The surface that this nanobody covered lay across two helical stretches and the neighbouring loops of its target, a DUF6957 domain-containing protein from Pseudomonas. It mixed aromatic and aliphatic side chains with charged ones.

The target's sequence: MSDAINTVTGLLTHAGTPSEGFTGSMEDAVATVHGGQKPFCIVAEWRIIEVDVDEAFRQFLAQDGLSPQIVYASNVLFHSLNKRQRGDWVRTTFMKSFTHGLLFESVNTLYVLMGHGTQVRGTGEAVLSIGR

The starting nanobody: EVQLVESGGGLVRAGGSLRLSCAASLRPSNVNAAAYGWFRQDPGKEREFVAAISIFNPSTSYPDSVKGRFTISKDNARNAVYLQMNNLKPEDTAVYYCAVGRSLSADPAEFDYWGQGTQVTVSS

Structure prediction before any mutation:
């Protein structure tokens, strides 16, 4: 396993492993999540970050049904509650579920990952420093 | 918001031991911190780093003045952080503070949330 990236610059600029997201239109993405109970956010230019944590922390997250992945995206396209504007960046909280490699669910928000993105591994400290 | 409450301070003779506890309100769904820390302070002086432990892994950090004598630990199920202090010396006398911050750091500026402190007094 490669070492976890421990700087914000490295975390956001490392090449990463290619990952494919939703290839349909914006309208198709909305249709996928429209009518659900949870707010949704459609993002592009995203990375799935595996947060390097020990087993004890994995169990800590598991108490609330969570796992140690987050998404960083530099280009929000739409937020159903208007909490983000087009072109904003976002860093999610920890993952509740990840459906078909397309729908990343946090506790409060469902994220549709549009187009191509990447996967990287980072330290918890680096992840928490994004946007500082 | 993270709330922290220290307990376990008191009076002890040199060479003795104390165990400090810190009740924390950190929840998995809202983790916005990377480390627990203990700091101590004499009146009129800067807060001094005592110990830190990563929230994400077993990593710890101690200054030379306490290394080998003090042990920080955490218990996620109880939302608790502990400082075991052994072989106490009069110079360990201080108010001890539990803190939560964004990195495994000796710098108090990296810690965003602080408890109110518990007094430890070590008599000769």
């Amino acid at each position: 396993m490669s070492d976890a990236i421990n700087t914000v610059t490295g975390l956001l600029t490392h090449a990463g492993t290619p990952s494919e997201g939703f290839t349909g239109s914006m309208e198709d993405a909305v249709a996928t999540v429209h009518g659900g109970q949870k707010p949704f956010c459609i993002v592009a230019e995203w990375r799935i970050i595996e947060v390097d944590v020990d087993e004890a922390f994995r169990q800590f997250l598991a108490q609330d049904g969570l796992s140690p992945q987050i998404v960083y995206a530099s280009n929000v396209l739409f937020h159903s509650l208007n909490k983000r504007q087009r072109g904003d960046w976002v860093r999610t909280t920890f993952m509740k579920s990840f459906t078909h490699g397309l729908l990343f669910e946090s506790v409060n928000t469902l994220y549709v990952l549009m187009g191509h993105g990447t996967q990287v591994r980072g330290t918890g400290e680096a992840v928490l420093s994004i946007g500082r | 918001e993270v709330q922290l409450v220290e307990s376990g301070g008191g009076l002890v003779r040199a060479g003795g031991s104390l165990r400090l506890s810190c009740a924390a309100s950190l929840r998995p769904s809202n983790v916005n911190a990377a480390a627990y820390g203990w700091f101590r302070q004499d009146p009129g002086k800067e807060r001094e780093f005592v110990a830190a432990i990563s929230i994400f892994n077993p990593s710890t950090s101690y200054p030379d003045s306490v290394k080998g004598r003090f042990t920080i630990s955490k218990d996620n199920a109880r939302n608790a952080v502990y400082l075991q202090m052994n072989n106490l010396k009069p110079e360990d006398t201080a108010v001890y503070y539990c803190a939560v911050g964004r990195s495994l750091s000796a710098d108090p500026a990296e810690f965003d949330y602080w408890g109110q402190g518990t007094q430890v007094t070590v008599s000769s």

Every structure and every change in binding described here was predicted by computation, and none was observed in an experiment. Numbering runs sequentially along each chain, without an antibody numbering scheme.

At the start, the binder's CDR1 loop lay along the target's helix from Phe57 to Asp64. CDR2 sat around the target's Val53, Asp54 and Phe57, while CDR3 reached its Glu125 and Arg132. In each round, a script edited the best binder so far, which we will call the incumbent. Edited residues always belong to the binder.

## Round 1: positions 29, 56 and 58

We began with tryptophan in place of Ser29, arginine in place of Phe56 and lysine in place of Pro58. Ser29, in CDR1, only grazed the target. In CDR2, Phe56 nestled among the target's Val53, Phe57, Gly124 and Leu128, with a backbone hydrogen bond to Asp54, which Pro58 also touched.

The predicted binding verdict: greatly worsened. No reliable pose emerged. Putting a charge into a hydrophobic site was a plausible cause, though any of the edits could have contributed.

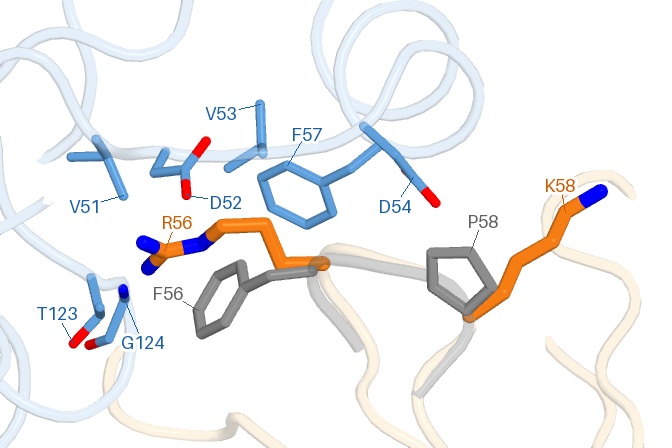
Arginine in place of Phe56 and lysine in place of Pro58, overlaid on the earlier pose near the target's Val53, Asp54 and Phe57, with old side chains gray, new ones orange and target residues blue. Only one of the repeated predictions is pictured each time, with dashes for its possible hydrogen bonds; the description keeps to bonds found in a majority of the models.

## Round 2: positions 29, 59 and 111

Next came arginine in place of Ser29, arginine in place of Ser59 and tyrosine in place of Phe111. Ser29 brushed the target's Asp64, Leu66, Thr93 and Val107; the other two had no lasting contact.

With these edits, binding was likely to be poorer. Arg29 formed a salt bridge with the target's Asp64, touched Leu66 and Val107, and made a backbone hydrogen bond to Phe94. Arg59 paired with the target's Glu125, which lost its hydrogen bond to the binder's Leu104 backbone, and Tyr111 stayed uninvolved. Exposed salt bridges often barely repay the cost of shedding water, which may be why these brought no net gain.

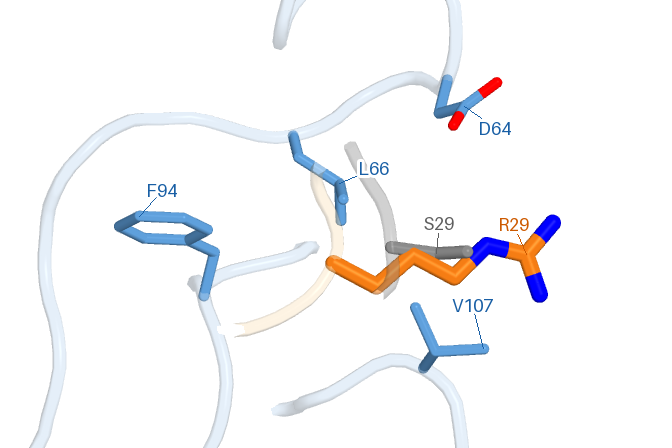
Arginine in place of Ser29, with the target's Asp64, Leu66, Phe94 and Val107.

## Round 3: positions 31, 56 and 104

This round combined leucine in place of Val31, arginine in place of Phe56 and isoleucine in place of Leu104. Val31 and Phe56 both leaned on the target's Phe57, and the Leu104 backbone bonded to its Glu125.

The combination was expected to lower affinity sharply, and it could not be placed with confidence. Arg56, shared with round 1, was the natural suspect, although it was again accompanied by other edits.

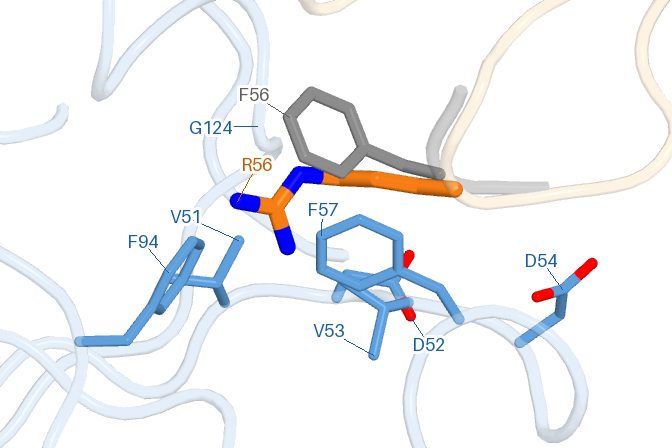
Arginine in place of Phe56, overlaid on the earlier pose beside the target's Val53, Phe57 and Gly124.

## Round 4: positions 27, 31 and 56

Here we had leucine in place of Arg27, alanine in place of Val31 and leucine in place of Phe56. Arg27, in CDR1, formed a salt bridge with the target's Asp64, while the other two shared its Phe57.

The predicted effect on affinity was strongly detrimental, with no dependable pose. Removing a charge pair while shrinking two hydrophobic side chains probably took away too much at once.

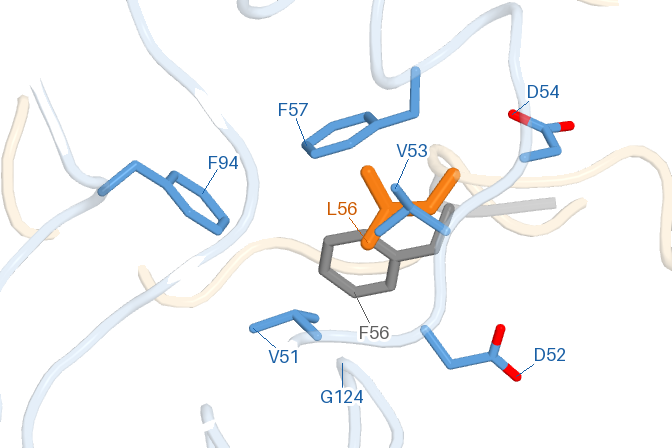
Leucine in place of Phe56, overlaid on the earlier pose beside the target's Val53, Phe57 and Gly124.

## Round 5: positions 27, 33 and 57

The edits were phenylalanine in place of Arg27, arginine in place of Ala33 and phenylalanine in place of Asn57. Arg27 paired with the target's Asp64, Ala33 in CDR1 skimmed its Leu128, and Asn57 in CDR2 rested against its Asp54.

When these were introduced, the modelled complex was far weaker, and its arrangement uncertain. Two polar residues facing aspartates had become nonpolar rings, a likely mismatch, but the blame could not be apportioned.

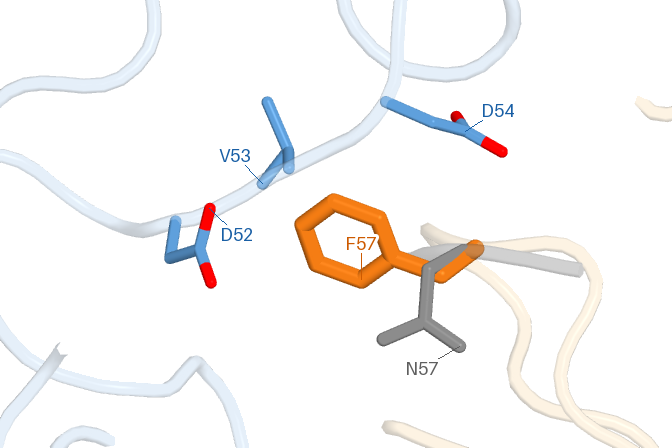
Phenylalanine in place of Asn57, overlaid on the earlier pose near the target's Asp52, Val53 and Asp54.

## Round 6: position 57

Then came a single edit, glycine in place of Asn57, the binder residue lying against the target's Asp54.

Predicted binding by this variant trailed that of the incumbent badly, and no trustworthy pose was found. The asparagine side chain may have both supported the contact and steadied CDR2, which glycine would leave more flexible.

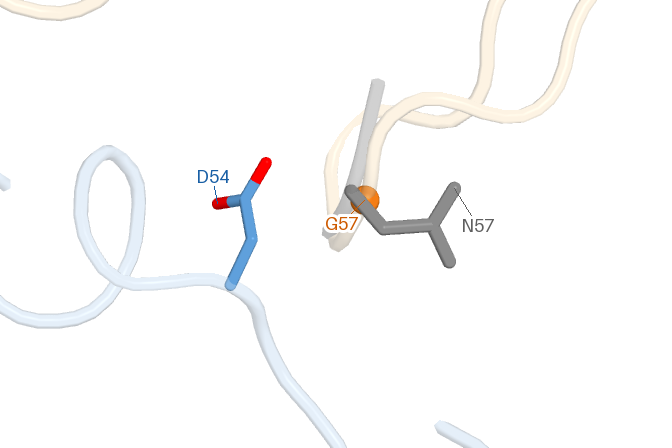
Glycine in place of Asn57, with the target's Asp54.

## Round 7: position 29

This time it was tyrosine in place of Ser29, which had only fleeting contact around the target's Asp64 and Leu66.

The computed binding verdict: improved. Tyr29 settled against the target's Phe57, Phe60, Leu61 and Phe94. The binder's Pro28 gave up its contacts with that helix, while Arg27 gained one with the target's Phe60. The ring probably covered hydrophobic surface that serine was too small to reach. This variant became the incumbent.

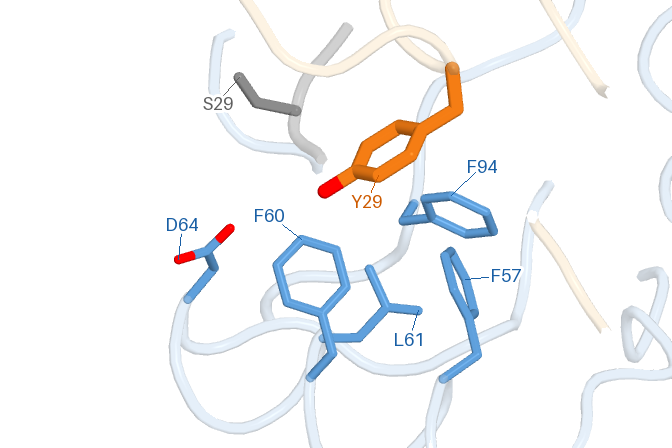
Tyrosine in place of Ser29, with the old binder overlaid on the new pose, among the target's Phe57, Phe60, Leu61 and Phe94.

## Round 8: position 102

In CDR3 we had lysine in place of Arg102, which lay against the target's Arg132 despite their like charges.

With this edit, binding was likely to be comparable. Lysine kept both the contact and the positive charge, so presumably little had changed. The incumbent stayed.

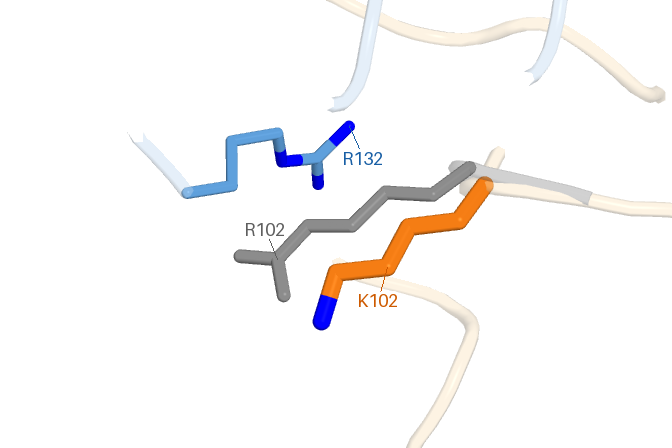
Lysine in place of Arg102, beside the target's Arg132.

## Round 9: position 57

Next was serine in place of Asn57, the neighbour of the target's Asp54.

Serine here was expected to lower affinity greatly. It scarcely reached the target's Asp54, and new contacts from the binder's Pro28 and Tyr29 did not compensate. Together with glycine, this suggested that the position needed asparagine's reach and shape, and that polarity alone was insufficient.

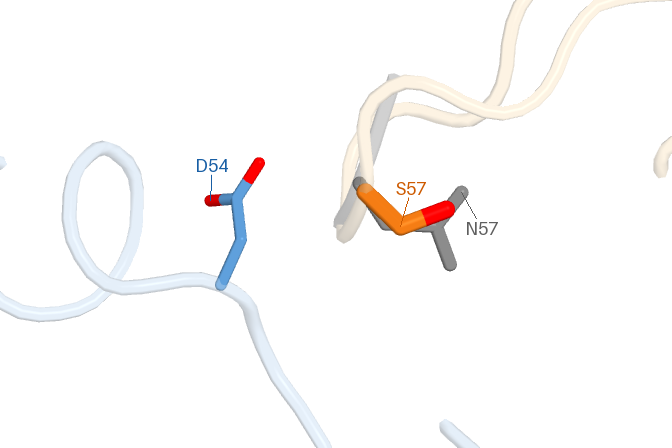
Serine in place of Asn57, with the target's Asp54.

## Round 10: positions 33, 57 and 102

This round joined glycine in place of Ala33, serine in place of Asn57 and lysine in place of Arg102. The old residues met the target's Leu128 (lightly), Asp54 and Arg132, respectively.

The computed effect on affinity was detrimental. Ser57 again fell short of a firm contact, Gly33 and Lys102 behaved like their predecessors, and the binder's Asn32 gained contact with the target's Arg132. The loss was milder than with serine alone, hinting that the other edits offset part of it.

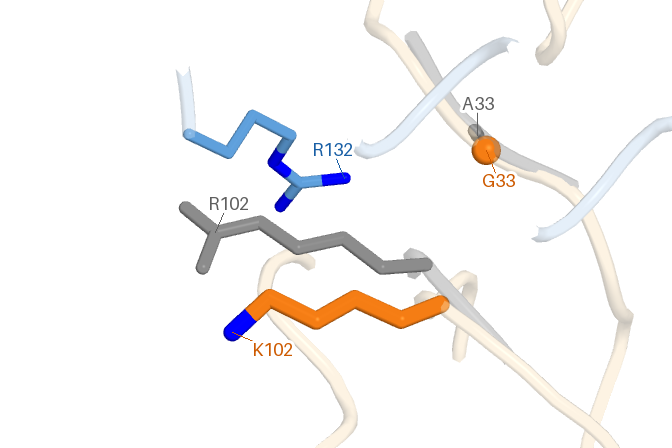
Lysine in place of Arg102 and glycine in place of Ala33, with the target's Arg132.

## Round 11: position 56

Now we had glutamine in place of Phe56, whose ring sat among the target's Val53, Phe57, Gly124 and Leu128.

When glutamine was introduced, the predicted complex was much weaker, with no convincing pose. This edit isolated the position, and the likely lesson was that a flexible, polar side chain could not replace a broad hydrophobic ring. That also fitted the earlier variants carrying arginine or the smaller leucine.

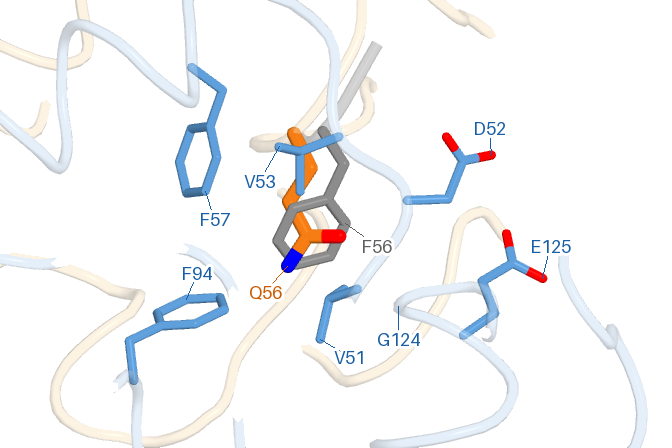
Glutamine in place of Phe56, with the target's Val53, Phe57 and Gly124.

## Round 12: positions 28, 33 and 102

The edits were valine in place of Pro28, glycine in place of Ala33 and lysine in place of Arg102. Pro28 by now had no persistent contact, Ala33 grazed the target's Leu128, and Arg102 adjoined its Arg132.

Modelled binding by this variant surpassed that of the incumbent, and all three edits were carried forward. The contacts, essentially unchanged, did not explain the gain. Since lysine alone had been neutral, CDR1 may have settled more comfortably, but neither edit in that loop was tested alone.

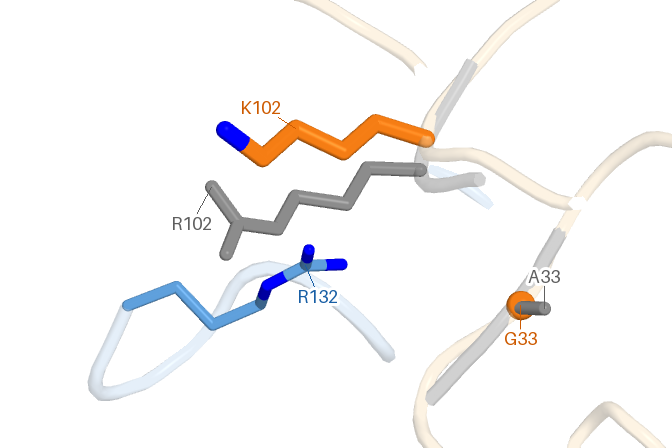
Lysine in place of Arg102 and glycine in place of Ala33, with the target's Arg132.

## Round 13: position 29

Then came tryptophan in place of Tyr29, which lay against the target's Phe60, Leu61 and Phe94.

The predicted binding verdict: much worsened. Trp29 touched the target's Phe57, Phe60 and Phe94 but missed Leu61. The binder's Ala77 reached the target's Phe60, while Ile55 lost its hold on the target's Phe57. The larger ring system seemed to disturb the fit of its neighbours.

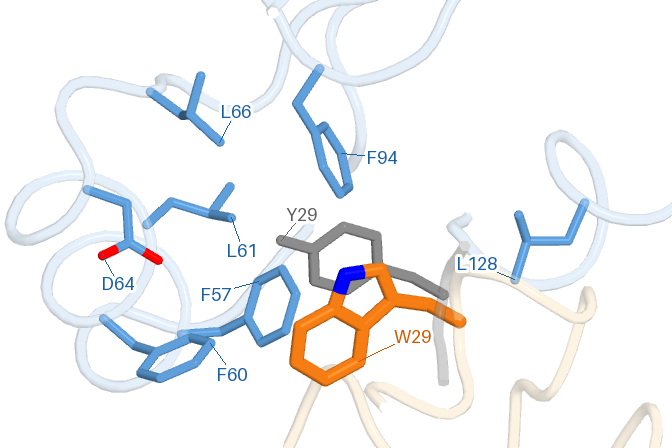
Tryptophan in place of Tyr29, among the target's Phe57, Phe60, Leu61 and Phe94.

## Round 14: position 55

In CDR2 we had leucine in place of Ile55, which rested on the target's Phe57.

With this edit, binding was likely to be poorer. Leucine kept the contact, and the binder's Tyr29 even gained a hydrogen bond to the target's Asp64. The contacts therefore offered no clear explanation; perhaps isoleucine's branching near the backbone fitted better.

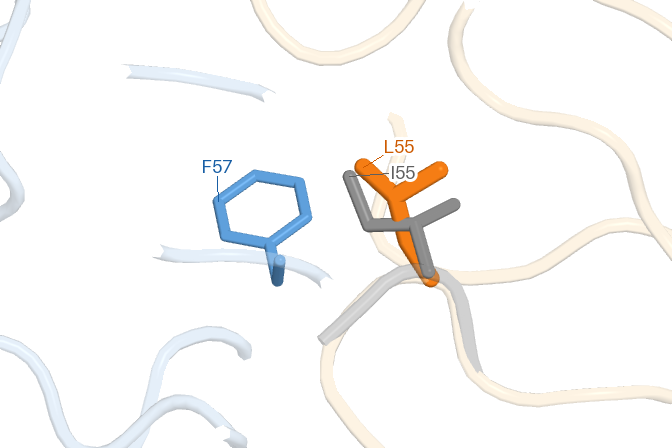
Leucine in place of Ile55, against the target's Phe57.

## Round 15: positions 30, 34 and 55

This round brought glutamine in place of Asn30, histidine in place of Ala34 and tryptophan in place of Ile55. Asn30 brushed the target's Thr93, Ala34 sat against its Glu125, and Ile55 against its Phe57.

The set was expected to lower affinity substantially. His34 touched the target's Glu125 and Leu128, and the binder's Val28 and Tyr29 added contacts. However, Gln30 lost touch, Trp55 hardly met the target's Phe57, and the binder's Asn57 left the target's Asp54. The added bulk may have pushed CDR2 out of position.

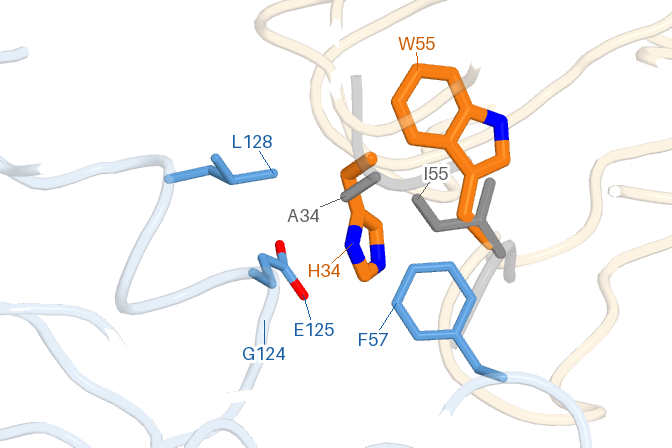
Histidine in place of Ala34 and tryptophan in place of Ile55, near the target's Phe57, Glu125 and Leu128.

## Round 16: positions 33, 55 and 102

Here we had alanine in place of Gly33, arginine in place of Ile55 and arginine in place of Lys102. The outgoing residues met the target's Leu128 (faintly), Phe57 and Arg132, respectively.

The predicted effect on affinity was severely detrimental. Arg55 still touched the target's Phe57 and Arg102 added Leu128, but the pose shifted. The binder's Arg27 and Tyr29 both left the target's Phe60, and the salt bridge to its Asp64 broke. Two edits merely restored earlier residues, making the charge at position 55 the likeliest, though unproven, cause.

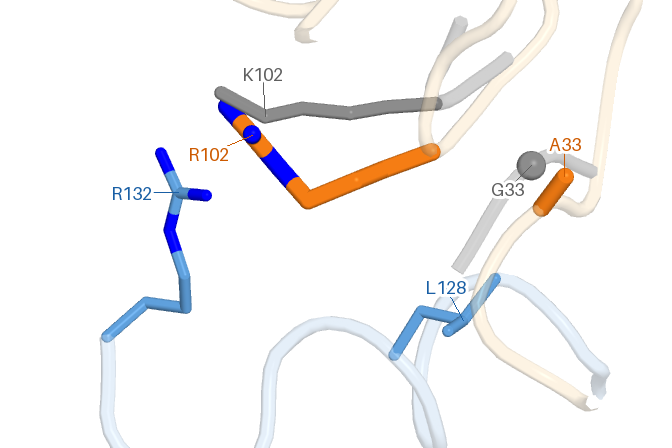
Arginine in place of Lys102 and alanine in place of Gly33, with the target's Leu128 and Arg132.

## Round 17: positions 55, 102 and 103

The edits were valine in place of Ile55, isoleucine in place of Lys102 and aspartate in place of Ser103. Ile55 touched the target's Phe57, Lys102 its Arg132, and Ser103, marginally, its Glu125.

When these were introduced, the computed complex was weaker. Val55 retained its contact, and Ile102 met the target's Leu128 and Arg132 without a like charge. Asp103, however, put a negative charge near the target's Glu125. That, or valine's smaller surface, may have outweighed any relief.

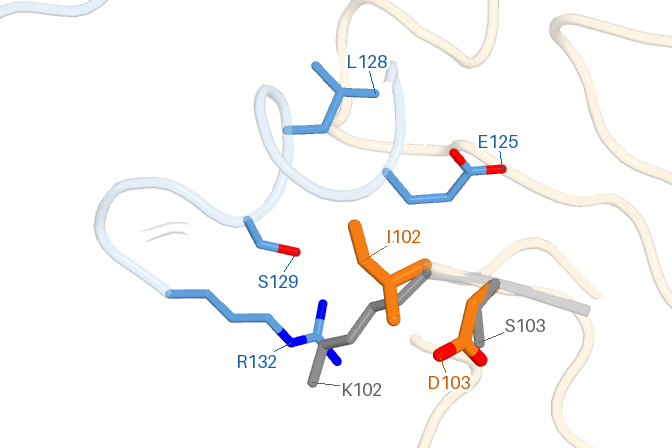
Isoleucine in place of Lys102 and aspartate in place of Ser103, near the target's Glu125, Leu128 and Arg132.

## What the predictions favored

The best design overall came from round 12, carrying Val28, Tyr29, Gly33 and Lys102. It was predicted to bind far better than the starting nanobody, with a confidently modelled interface.

Its sequence: EVQLVESGGGLVRAGGSLRLSCAASLRVYNVNGAAYGWFRQDPGKEREFVAAISIFNPSTSYPDSVKGRFTISKDNARNAVYLQMNNLKPEDTAVYYCAVGKSLSADPAEFDYWGQGTQVTVSS

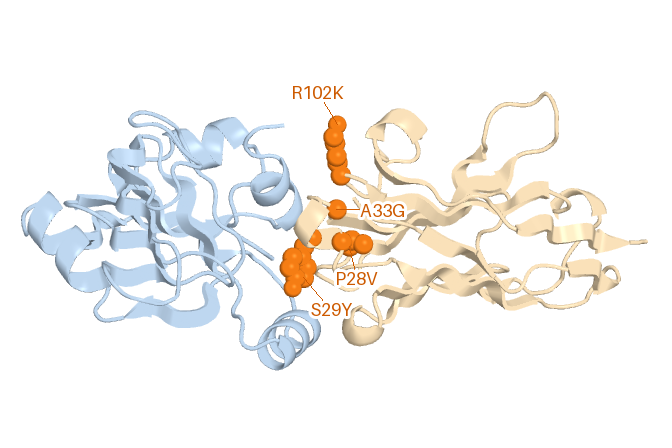
The final complex, with the target pale blue, the binder pale orange and side chains that differ from the start as orange spheres.

The predictions favored two aromatic anchors on the binder: phenylalanine at 56, among the target's Val53, Phe57, Gly124 and Leu128, and tyrosine at 29, against its Phe60, Leu61 and Phe94. They also favored isoleucine at 55, on the target's Phe57, and asparagine at 57, beside its Asp54.

Around that core, the binder kept Arg27 paired with the target's Asp64, while its Asn32 hydrogen-bonded to the target's Arg91 and Arg132, and its Asp112 formed a salt bridge with Arg132. None of these was tested alone. Binder position 102 accepted either lysine or arginine.

The models argued against a polar residue at binder position 56, a shorter one at 57, tryptophan at 29, and even a close substitute at 55. Extra salt bridges or hydrogen bonds were no guarantee of better predicted binding. This target appeared to want closely fitted side chains on its hydrophobic patch, with polar partners around the rim.